The target is a bacterial ChrR cupin-like domain-containing protein: MASTRVDYDSMDWTSAVPFYGPAAVQAGRELVQLKILSDRRAEGGGIAWLVKFDPPSGKLIKIVATALSDEHVFNLQGGRATKSGQPAHGSGGYSLNPKGQPHSAMIATETTALVIYTGEPDEVHSMELVEIAPAH

The starting antibody Fv, numbered sequentially along each chain: VH: EVQLQQSGAELVKPGASVKLSCTASGFTFAIYAMHWVKQRPEQGLEWIGRIRPFFDFIKYDPKFQGKATITADTSSNAAYLQLSSLTSEDTAVYFCARKGNGLDYWGQGTLVTVSS VL: DIVLTQSPASLAVSLGQRATISCRASESVDFADLNFLHWYQQKPGQPPKLLIYRASNLHSGIPTRFSGSGSRTDFTLTINPVEADDVATYYCQQYLLLSVAFGGGTKLEIK

Folding the sequences together gives this model.
């Protein structure tokens, strides 16, 4: 197989519904969109994509999923938030969700990340809009 | 209206194979995981496995590894369950179900009877 | 693998009374303030039908006399009041980790 080269700045964002399920669109709003950079699953590899989360003002996107392969997340803009909408500890950096690990994220502001799955992408159990909670 | 229409009852001999179908309508087939569930007579529910048709990723309960083969065809909106090396233990009703919040829609079931 | 244990295995309840069905998980199915346990009804000769998703959320079209409660490892399905149409077997189910598990079922009969 030849090397793959992609100018992702020239790509359009596409629907994440096939990957995140129907909840990726709520009230006509795309809560999450993707740019699929590579898909090597037929060759025994994984998937790499850019993801963009776009929460409505005053709301959090809350996602609960289980990693079905190791998931490497490289935050590019924004990041995970607390229930009060503030940056979570370690947000804006790198995270690894090992295969079998349940994990969650809350997103309060537009967030972009590079995600690399070593195999099957996450099983998404829940994706909901929730109200921002009062700070402690 | 969401519907899952399963293929008809099967009477098969021990050692044979059978392929059951589950045809979906009323929703976008490729984006929902399709599950298969076994129920022996007067017994509970056993999860066999599921397929994510868009991804073509398949997962089996370990007890069904080598027994069951799950496939899907997004062009025909159908999921399939193939059972191999049939024995009397395989006599059961087999259901397909769609994964939403829980298994929210189920097919009517297909009875497989394994008899000599 | 998570094992789900339902109790009782069967119960008989008078029409108009409350039925209570228990499901206990061998490990917590609670994550991020959600409980990934679901309840199904199966009438004789029919496929299972989703009643309650994520412990307490009533599925569309299900009567409000069905309710779910509990958290982490201990869950309850309540039917109040019980009607003749409720004669069925009830199953709990979890789907959070890598595998799916069903409880053994609870058969409800009218006394």
């Amino acid at each position: 197989m030849a090397s793959t080269r992609v100018d992702y700045d020239s790509m359009d964002w596409t629907s994440a519904v096939p990957f995140y399920g129907p909840a990726a669109v709520q009230a006509g709003r795309e809560l999450v969109q993707l740019k699929i950079l590579s898909d090597r699953r037929a060759e025994g590899g994984g998937i790499a994509w850019l993801v963009k989360f776009d929460p409505p003002s005053g709301k959090l996107i809350k996602i609960v999923a289980t990693a079905l392969s190791d998931e490497h997340v490289f935050n590019l803009q924004g990041g995970r938030a607390t229930k009060s909408g503030q940056p979570a500890h370690g947000s804006g950096g790198y995270s690894l969700n090992p295969k079998g690990q349940p994990h969650s994220a809350m997103i309060a502001t537009e967030t972009t990340a590079l995600v690399i799955y070593t195999g099957e992408p996450d099983e998404v159990h829940s994706m909901e809009l929730v109200e921002i909670a009062p700070a402690h | 209206e969401v519907q899952l229409q399963q293929s008809g009852a099967e009477l098969v001999k021990p050692g044979a194979s059978v392929k059951l179908s589950c045809t979906a309508s009323g929703f976008t087939f490729a984006i929902y995981a399709m599950h298969w569930v076994k129920q022996r007579p007067e017994q509970g529910l056993e999860w066999i496995g599921r397929i994510r048709p868009f991804f073509d990723f398949i997962k089996y309960d370990p007890k069904f590894q080598g027994k069951a083969t799950i496939t899907a065809d997004t062009s025909s909106n159908a999921a399939y369950l193939q059972l191999s090396s049939l024995t009397s233990e395989d006599t059961a009703v087999y259901f397909c179900a769609r994964k939403g919040n829980g298994l929210d829609y189920w097919g009517q079931g297909t009875l497989v009877t394994v008899s000599s | 693998d998570i094992v789900l244990t339902q109790s009782p295995a069967s119960l008989a309840v008078s029409l108009g009374q409350r039925a209570t069905i228990s499901c206990r998980a061998s490990e917590s199915v609670d994550f991020a303030d959600l409980n990934f346990l679901h309840w199904y009804q199966q009438k004789p000769g029919q496929p299972p039908k989703l009643l309650i998703y994520r412990a307490s959320n009533l599925h569309s079209g299900i009567p409000t006399r069905f309710s779910g409660s509990g958290s982490r490892t201990d869950f309850t399905l309540t039917i109040n009041p019980v009607e003749a149409d409720d004669v069925a077997t009830y199953y709990c189910q979890q789907y959070l980790l890598l595998s799916v598990a069903f409880g053994g079922g609870t058969k409800l009969e009218i006394k």

Every structure and binding effect described here is a computational prediction, not a measurement.

Following heavy A30->I, the complex shows essentially unchanged predicted binding. Neither alanine nor the larger isoleucine makes steady contact with the target from this CDR-H1 position. The starting design remains the reference, the best design so far and the one on which new edits are made.

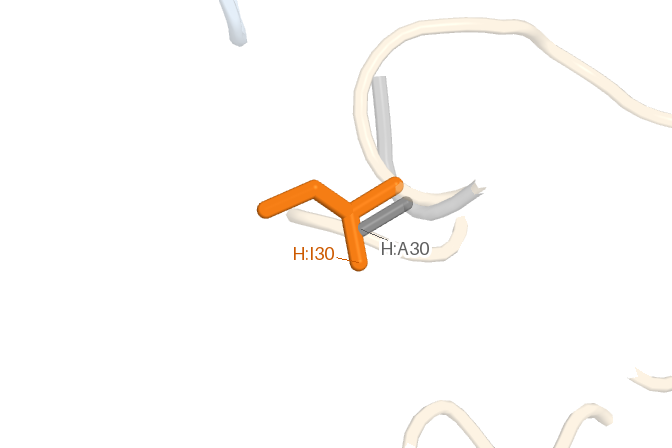
Heavy A30->I, with the old side chain gray and the new one orange; target residues, blue in close-ups, are too distant to appear. In every panel, a dashed line is a polar contact in that particular model; a bond that most other predictions lack is treated as absent in the text.

Applied to the reference, heavy R52->E + F54->W + F57->Y is predicted to disfavor binding strongly. In CDR-H2, R52 forms a salt bridge with target E120, F54 rests on target P18 and F19, and F57 lies against target R41, E120 and P121. The variant cannot be placed reliably and is dropped. Glutamate facing an acidic loop is a plausible cause, though the edits are not separated.

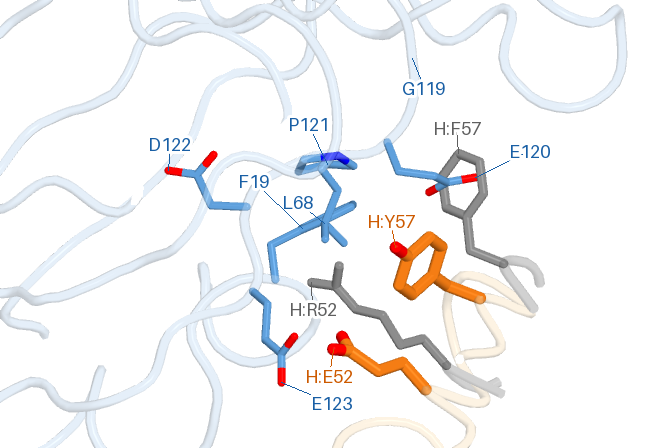
Heavy R52->E + F57->Y beside target F19, L68 and G119 through E123.

Adding heavy N101->Y + light F31->V + light L98->M should make binding tighter. Tyrosine in CDR-H3 reaches target S126, where asparagine had no lasting contact. Flexible methionine in CDR-L3 extends leucine's contact with target G100 to L68 and K99. Valine in CDR-L1 keeps target V64 and H103 but gives up P102 and S104. The gains apparently outweigh that loss, and this variant becomes the reference.

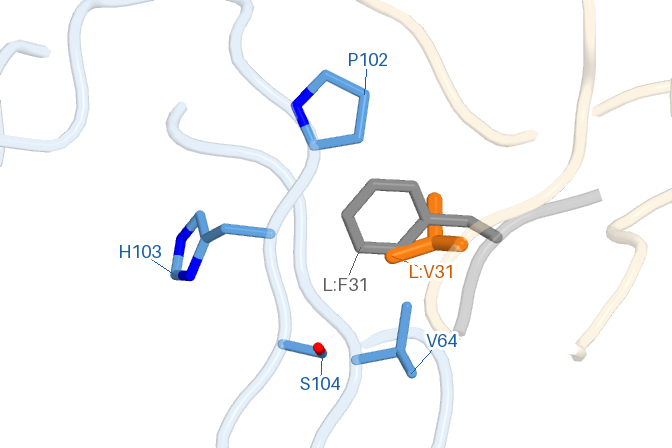
Light F31->V against target V64, P102, H103 and S104.

Following heavy I31->R + light L97->S, modelled binding is about the same. Arginine keeps target V17 and P22, trading contact with P18 for a hydrogen bond to the P22 backbone. Serine in CDR-L3 lets go of target P102, and neighboring light L96 loses its backbone bond to target H125. The changes may offset each other, and neither edit is kept.

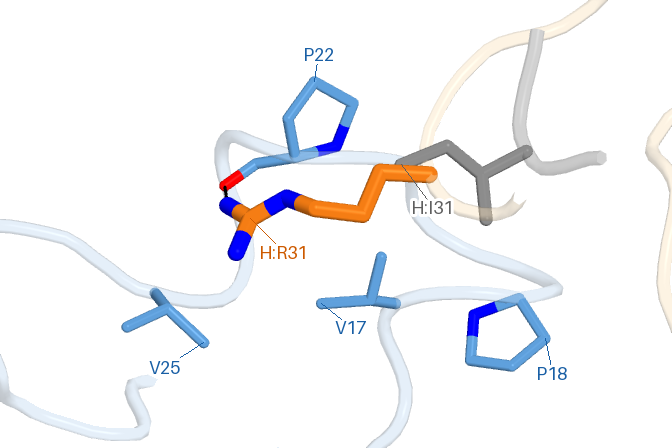
Heavy I31->R near target V17, P18, P22 and V25.

Applied to the reference, heavy F54->L + heavy Y101->G + light Y95->L is computed to be roughly binding-neutral. Heavy L54 still meets target P18, but glycine loses target S126, and light L95 in CDR-L3 gives up tyrosine's hydrogen bonds with target E123 and H125. A new salt bridge from heavy K99 to target E123 may compensate. The reference stands.

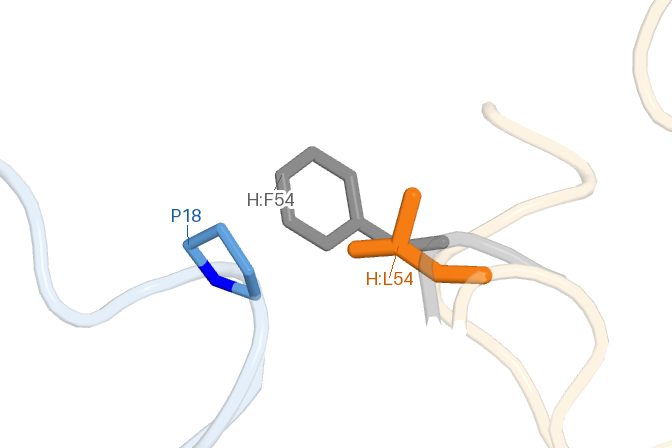
Heavy F54->L beside target P18.

Adding light F36->D + L96->M should make binding much weaker. In CDR-L1, aspartate replaces phenylalanine's packing against target V64 and H125 with a hydrogen bond to H125. Methionine in CDR-L3 leans on H125 but lacks leucine's backbone bonds to target T66 and H125. Either a charge beside nonpolar V64 or the lost backbone pairing could be responsible, and both edits are discarded.

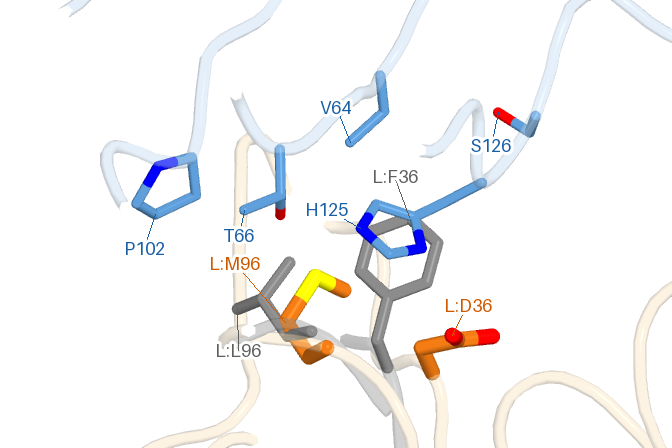
Light F36->D + L96->M among target V64, T66, P102, H125 and S126.

Following heavy F54->L + F57->I, the complex shows impaired binding in the model. Leucine retains target P18, while isoleucine keeps target E120 but exchanges R41 and P121 for F19. Heavy R50 and R52 also lose their salt bridges to E120. The aromatic rings may help seat CDR-H2, and the reference retains both.

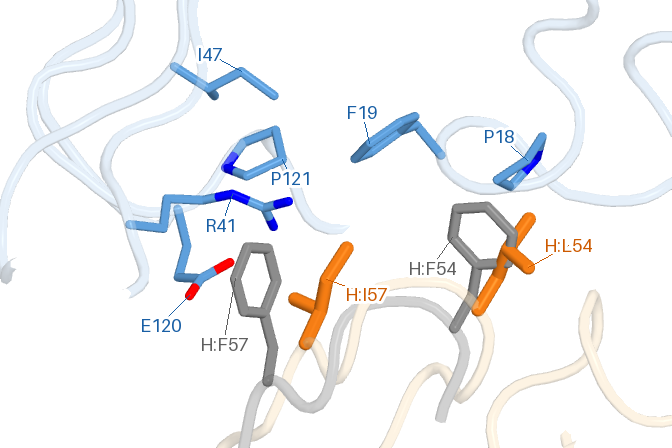
Heavy F54->L + F57->I with target P18, F19, R41, E120 and P121.

Applied to the reference, heavy A30->I + I31->A is predicted to favor binding strongly. Alanine keeps only target P22, while the new isoleucine brushes V17 and P18, previously covered by heavy I31. Heavy R52 shifts from target E120 and P121 to F19, and heavy F55 gains target L34. Since heavy A30->I alone was neutral in the starting design, shrinking its neighbor may let the loops settle differently, perhaps with isoleucine's help. Both edits carry forward.

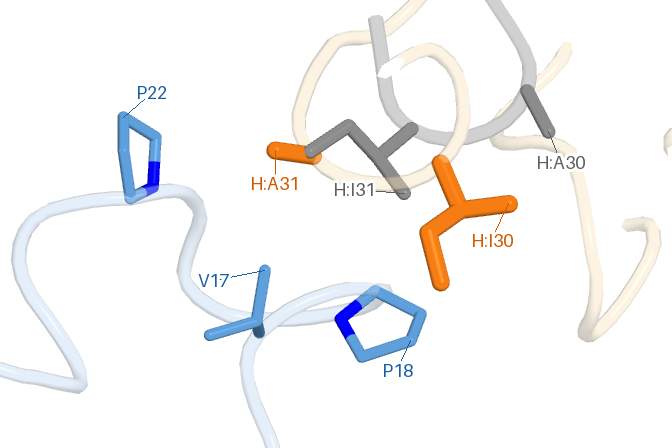
Heavy A30->I + I31->A along target V17, P18 and P22.

Adding heavy R50->H + light L96->T + light M98->D is expected to weaken binding greatly. In the reference, heavy R50 of CDR-H2 pairs with target E123, light L96 bonds through its backbone to target T66 and H125, and light M98 covers target L68, K99 and G100. The variant has no dependable modelled placement and is set aside. Losing a positive charge and nonpolar bulk together may explain the result.

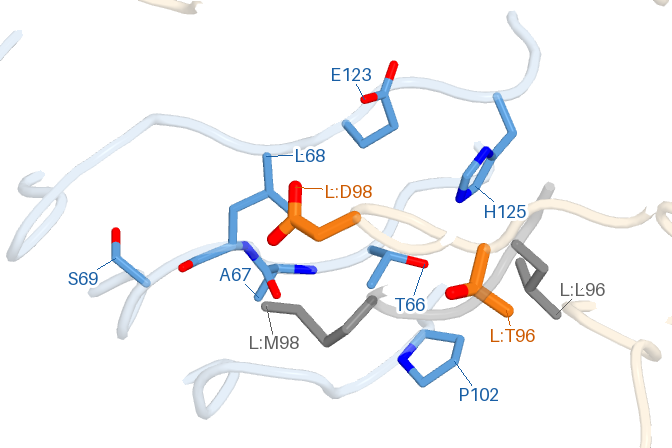
Light L96->T + M98->D, overlaid on the reference pose near target T66, L68, P102 and H125.

Following heavy F55->Y, predicted binding is impaired. Both rings lie against target P18, F19 and I36, but tyrosine trades L34 for packing on R41. Heavy F57 also loses target I47 and W49. The added hydroxyl may suit this nonpolar patch poorly, even though salt bridges to target E120 return. Phenylalanine stays.

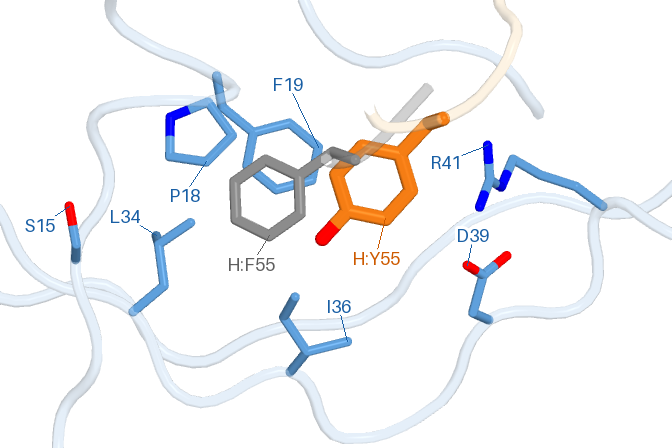
Heavy F55->Y among target P18, F19, L34, I36 and R41.

Applied to the reference, light L34->E favors binding in the calculation. Leucine in CDR-L1 only grazes target V64, S126 and E128, whereas glutamate forms a salt bridge with target K62. That attraction seems to outweigh the nearby negative charge of E128, and the edit joins the reference.

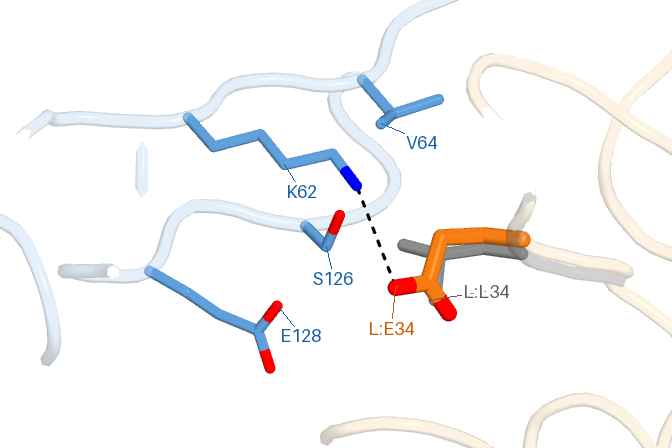
Light L34->E near target K62, V64, S126 and E128.

Adding heavy F54->L by itself should make binding much weaker. Either side chain touches target P18, so the direct contact does not explain the drop. However, heavy R52 loses its packing on target F19, and heavy F55 loses target L34 and I36. The ring may brace its neighbors, a role that would depend on context, since an earlier combination containing this edit was neutral. The reference is unchanged.

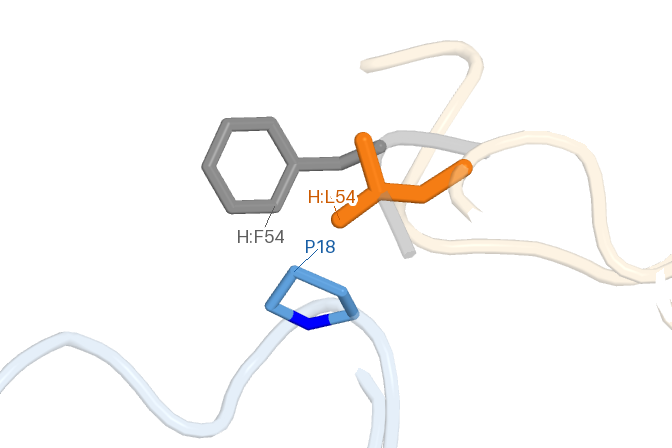
Heavy F54->L against target P18.

Following heavy F55->E + K59->P, the complex shows severely impaired predicted binding. Glutamate leaves the patch of target P18, F19, L34 and I36 and sits by the similarly charged E120. Proline loses lysine's contact with target L68 and may constrain the CDR-H2 backbone. Lost nonpolar packing is a likely contributor, and neither edit is retained.

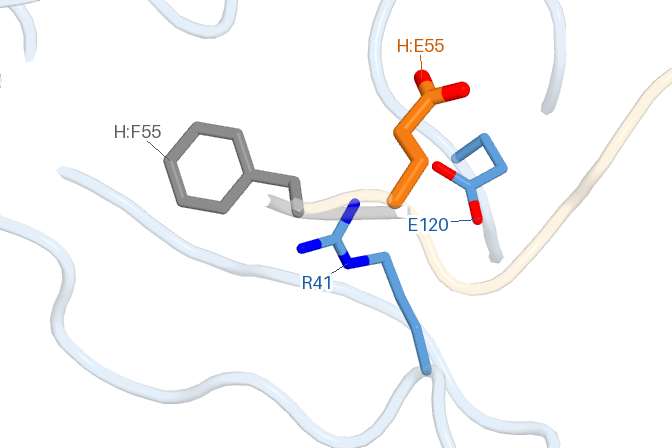
Heavy F55->E near target R41 and E120, with the old binder overlaid on the new pose.

Applied to the reference, light A32->T + F36->W + Y95->S is predicted to favor binding. Threonine in CDR-L1 hydrogen-bonds to target S104, replacing alanine's backbone bond to target K62. The broader tryptophan keeps target V64 and H125 and adds S126. Serine gives up target E123 but preserves the backbone bond to H125, and may leave room for tryptophan. The edits enter the reference together, their separate contributions unknown.

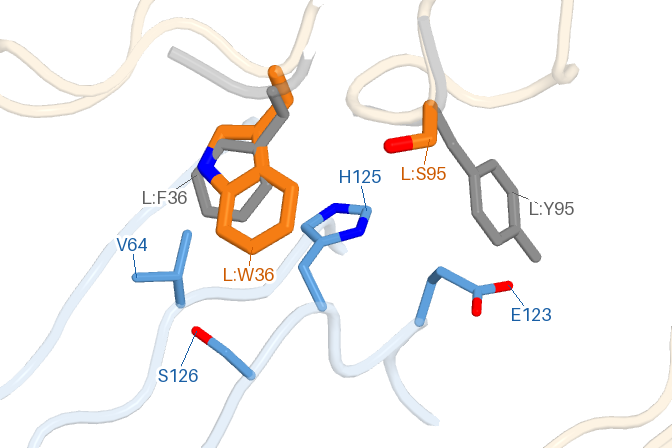
Light F36->W + Y95->S beside target V64, E123, H125 and S126.

Adding light L97->I should make little difference to binding. Both isomers merely skim target P102, consistent with a peripheral position. Light L96 loses its backbone bond to target H125 and light M98 loses target K99, without evident cost. Leucine remains in the reference.

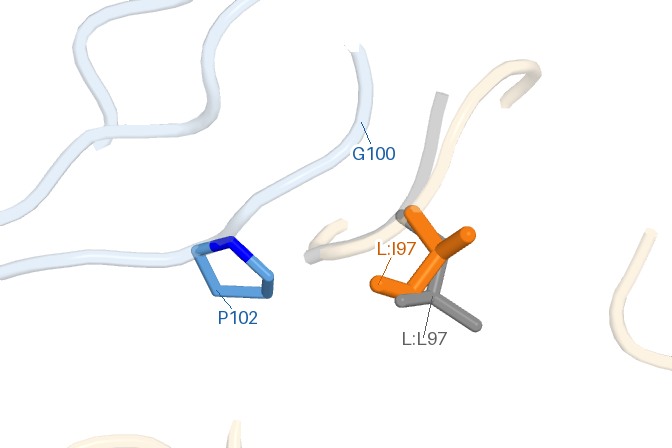
Light L97->I near target G100 and P102.

Following heavy R50->H + heavy F54->N + light M98->N, modelled binding is greatly impaired. Histidine, shorter and mostly neutral, loses arginine's salt bridge to target E123. Heavy N54 still meets target P18, but heavy R52 no longer packs against target F19. Light N98 makes only glancing contacts around target L68 and G100, where methionine lay closely. Any of these losses could matter, and the variant is dropped.

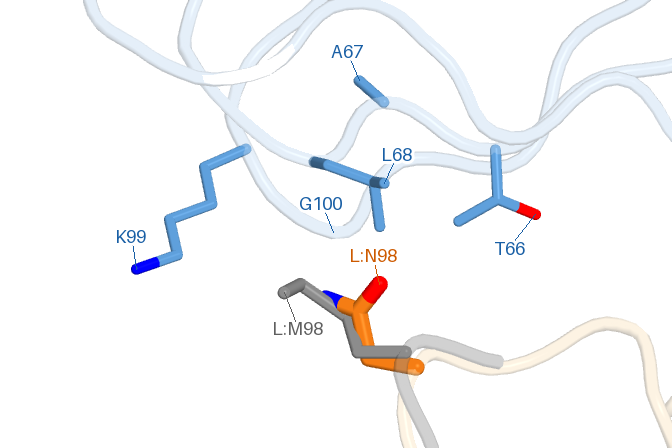
Light M98->N beside target T66, A67, L68, K99 and G100.

The best design overall carries heavy A30->I + I31->A + N101->Y and light F31->V + A32->T + L34->E + F36->W + Y95->S + L98->M. Its interface is confidently modelled, and it is predicted to bind far better than the start: VH: EVQLQQSGAELVKPGASVKLSCTASGFTFIAYAMHWVKQRPEQGLEWIGRIRPFFDFIKYDPKFQGKATITADTSSNAAYLQLSSLTSEDTAVYFCARKGYGLDYWGQGTLVTVSS VL: DIVLTQSPASLAVSLGQRATISCRASESVDVTDENWLHWYQQKPGQPPKLLIYRASNLHSGIPTRFSGSGSRTDFTLTINPVEADDVATYYCQQSLLMSVAFGGGTKLEIK

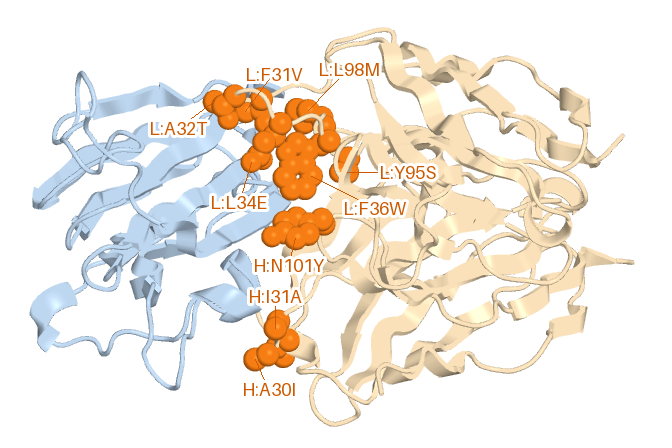
The final complex, with the target pale blue, the binder pale orange and side chains changed from the start as orange spheres.

The predictions favor a heavy chain with phenylalanines at 54, 55 and 57, covering target P18, F19, L34, I36, I47 and W49. Beside them, they favor isoleucine at heavy 30 paired with a small residue at 31. The best design also retains heavy R50 opposite target E123 and heavy R52 against target F19, while salt bridges to target E120 appear dispensable. Heavy Y101 reaches target S126 and E128, though its own contribution is unresolved.

On the light chain, the predictions favor glutamate at 34 for target K62. Combined edits support a large aromatic at 36 over target V64 and H125, threonine at 32 for target S104, leucine at 96 with its backbone bonded to target T66 and H125, and methionine at 98 against target L68. Light 95 and 97 appear more tolerant. The predictions argue against shrinking the CDR-H2 rings or making them polar and, less certainly because the edits came in groups, against replacing that loop's arginines or putting short polar side chains at light 36 and 98.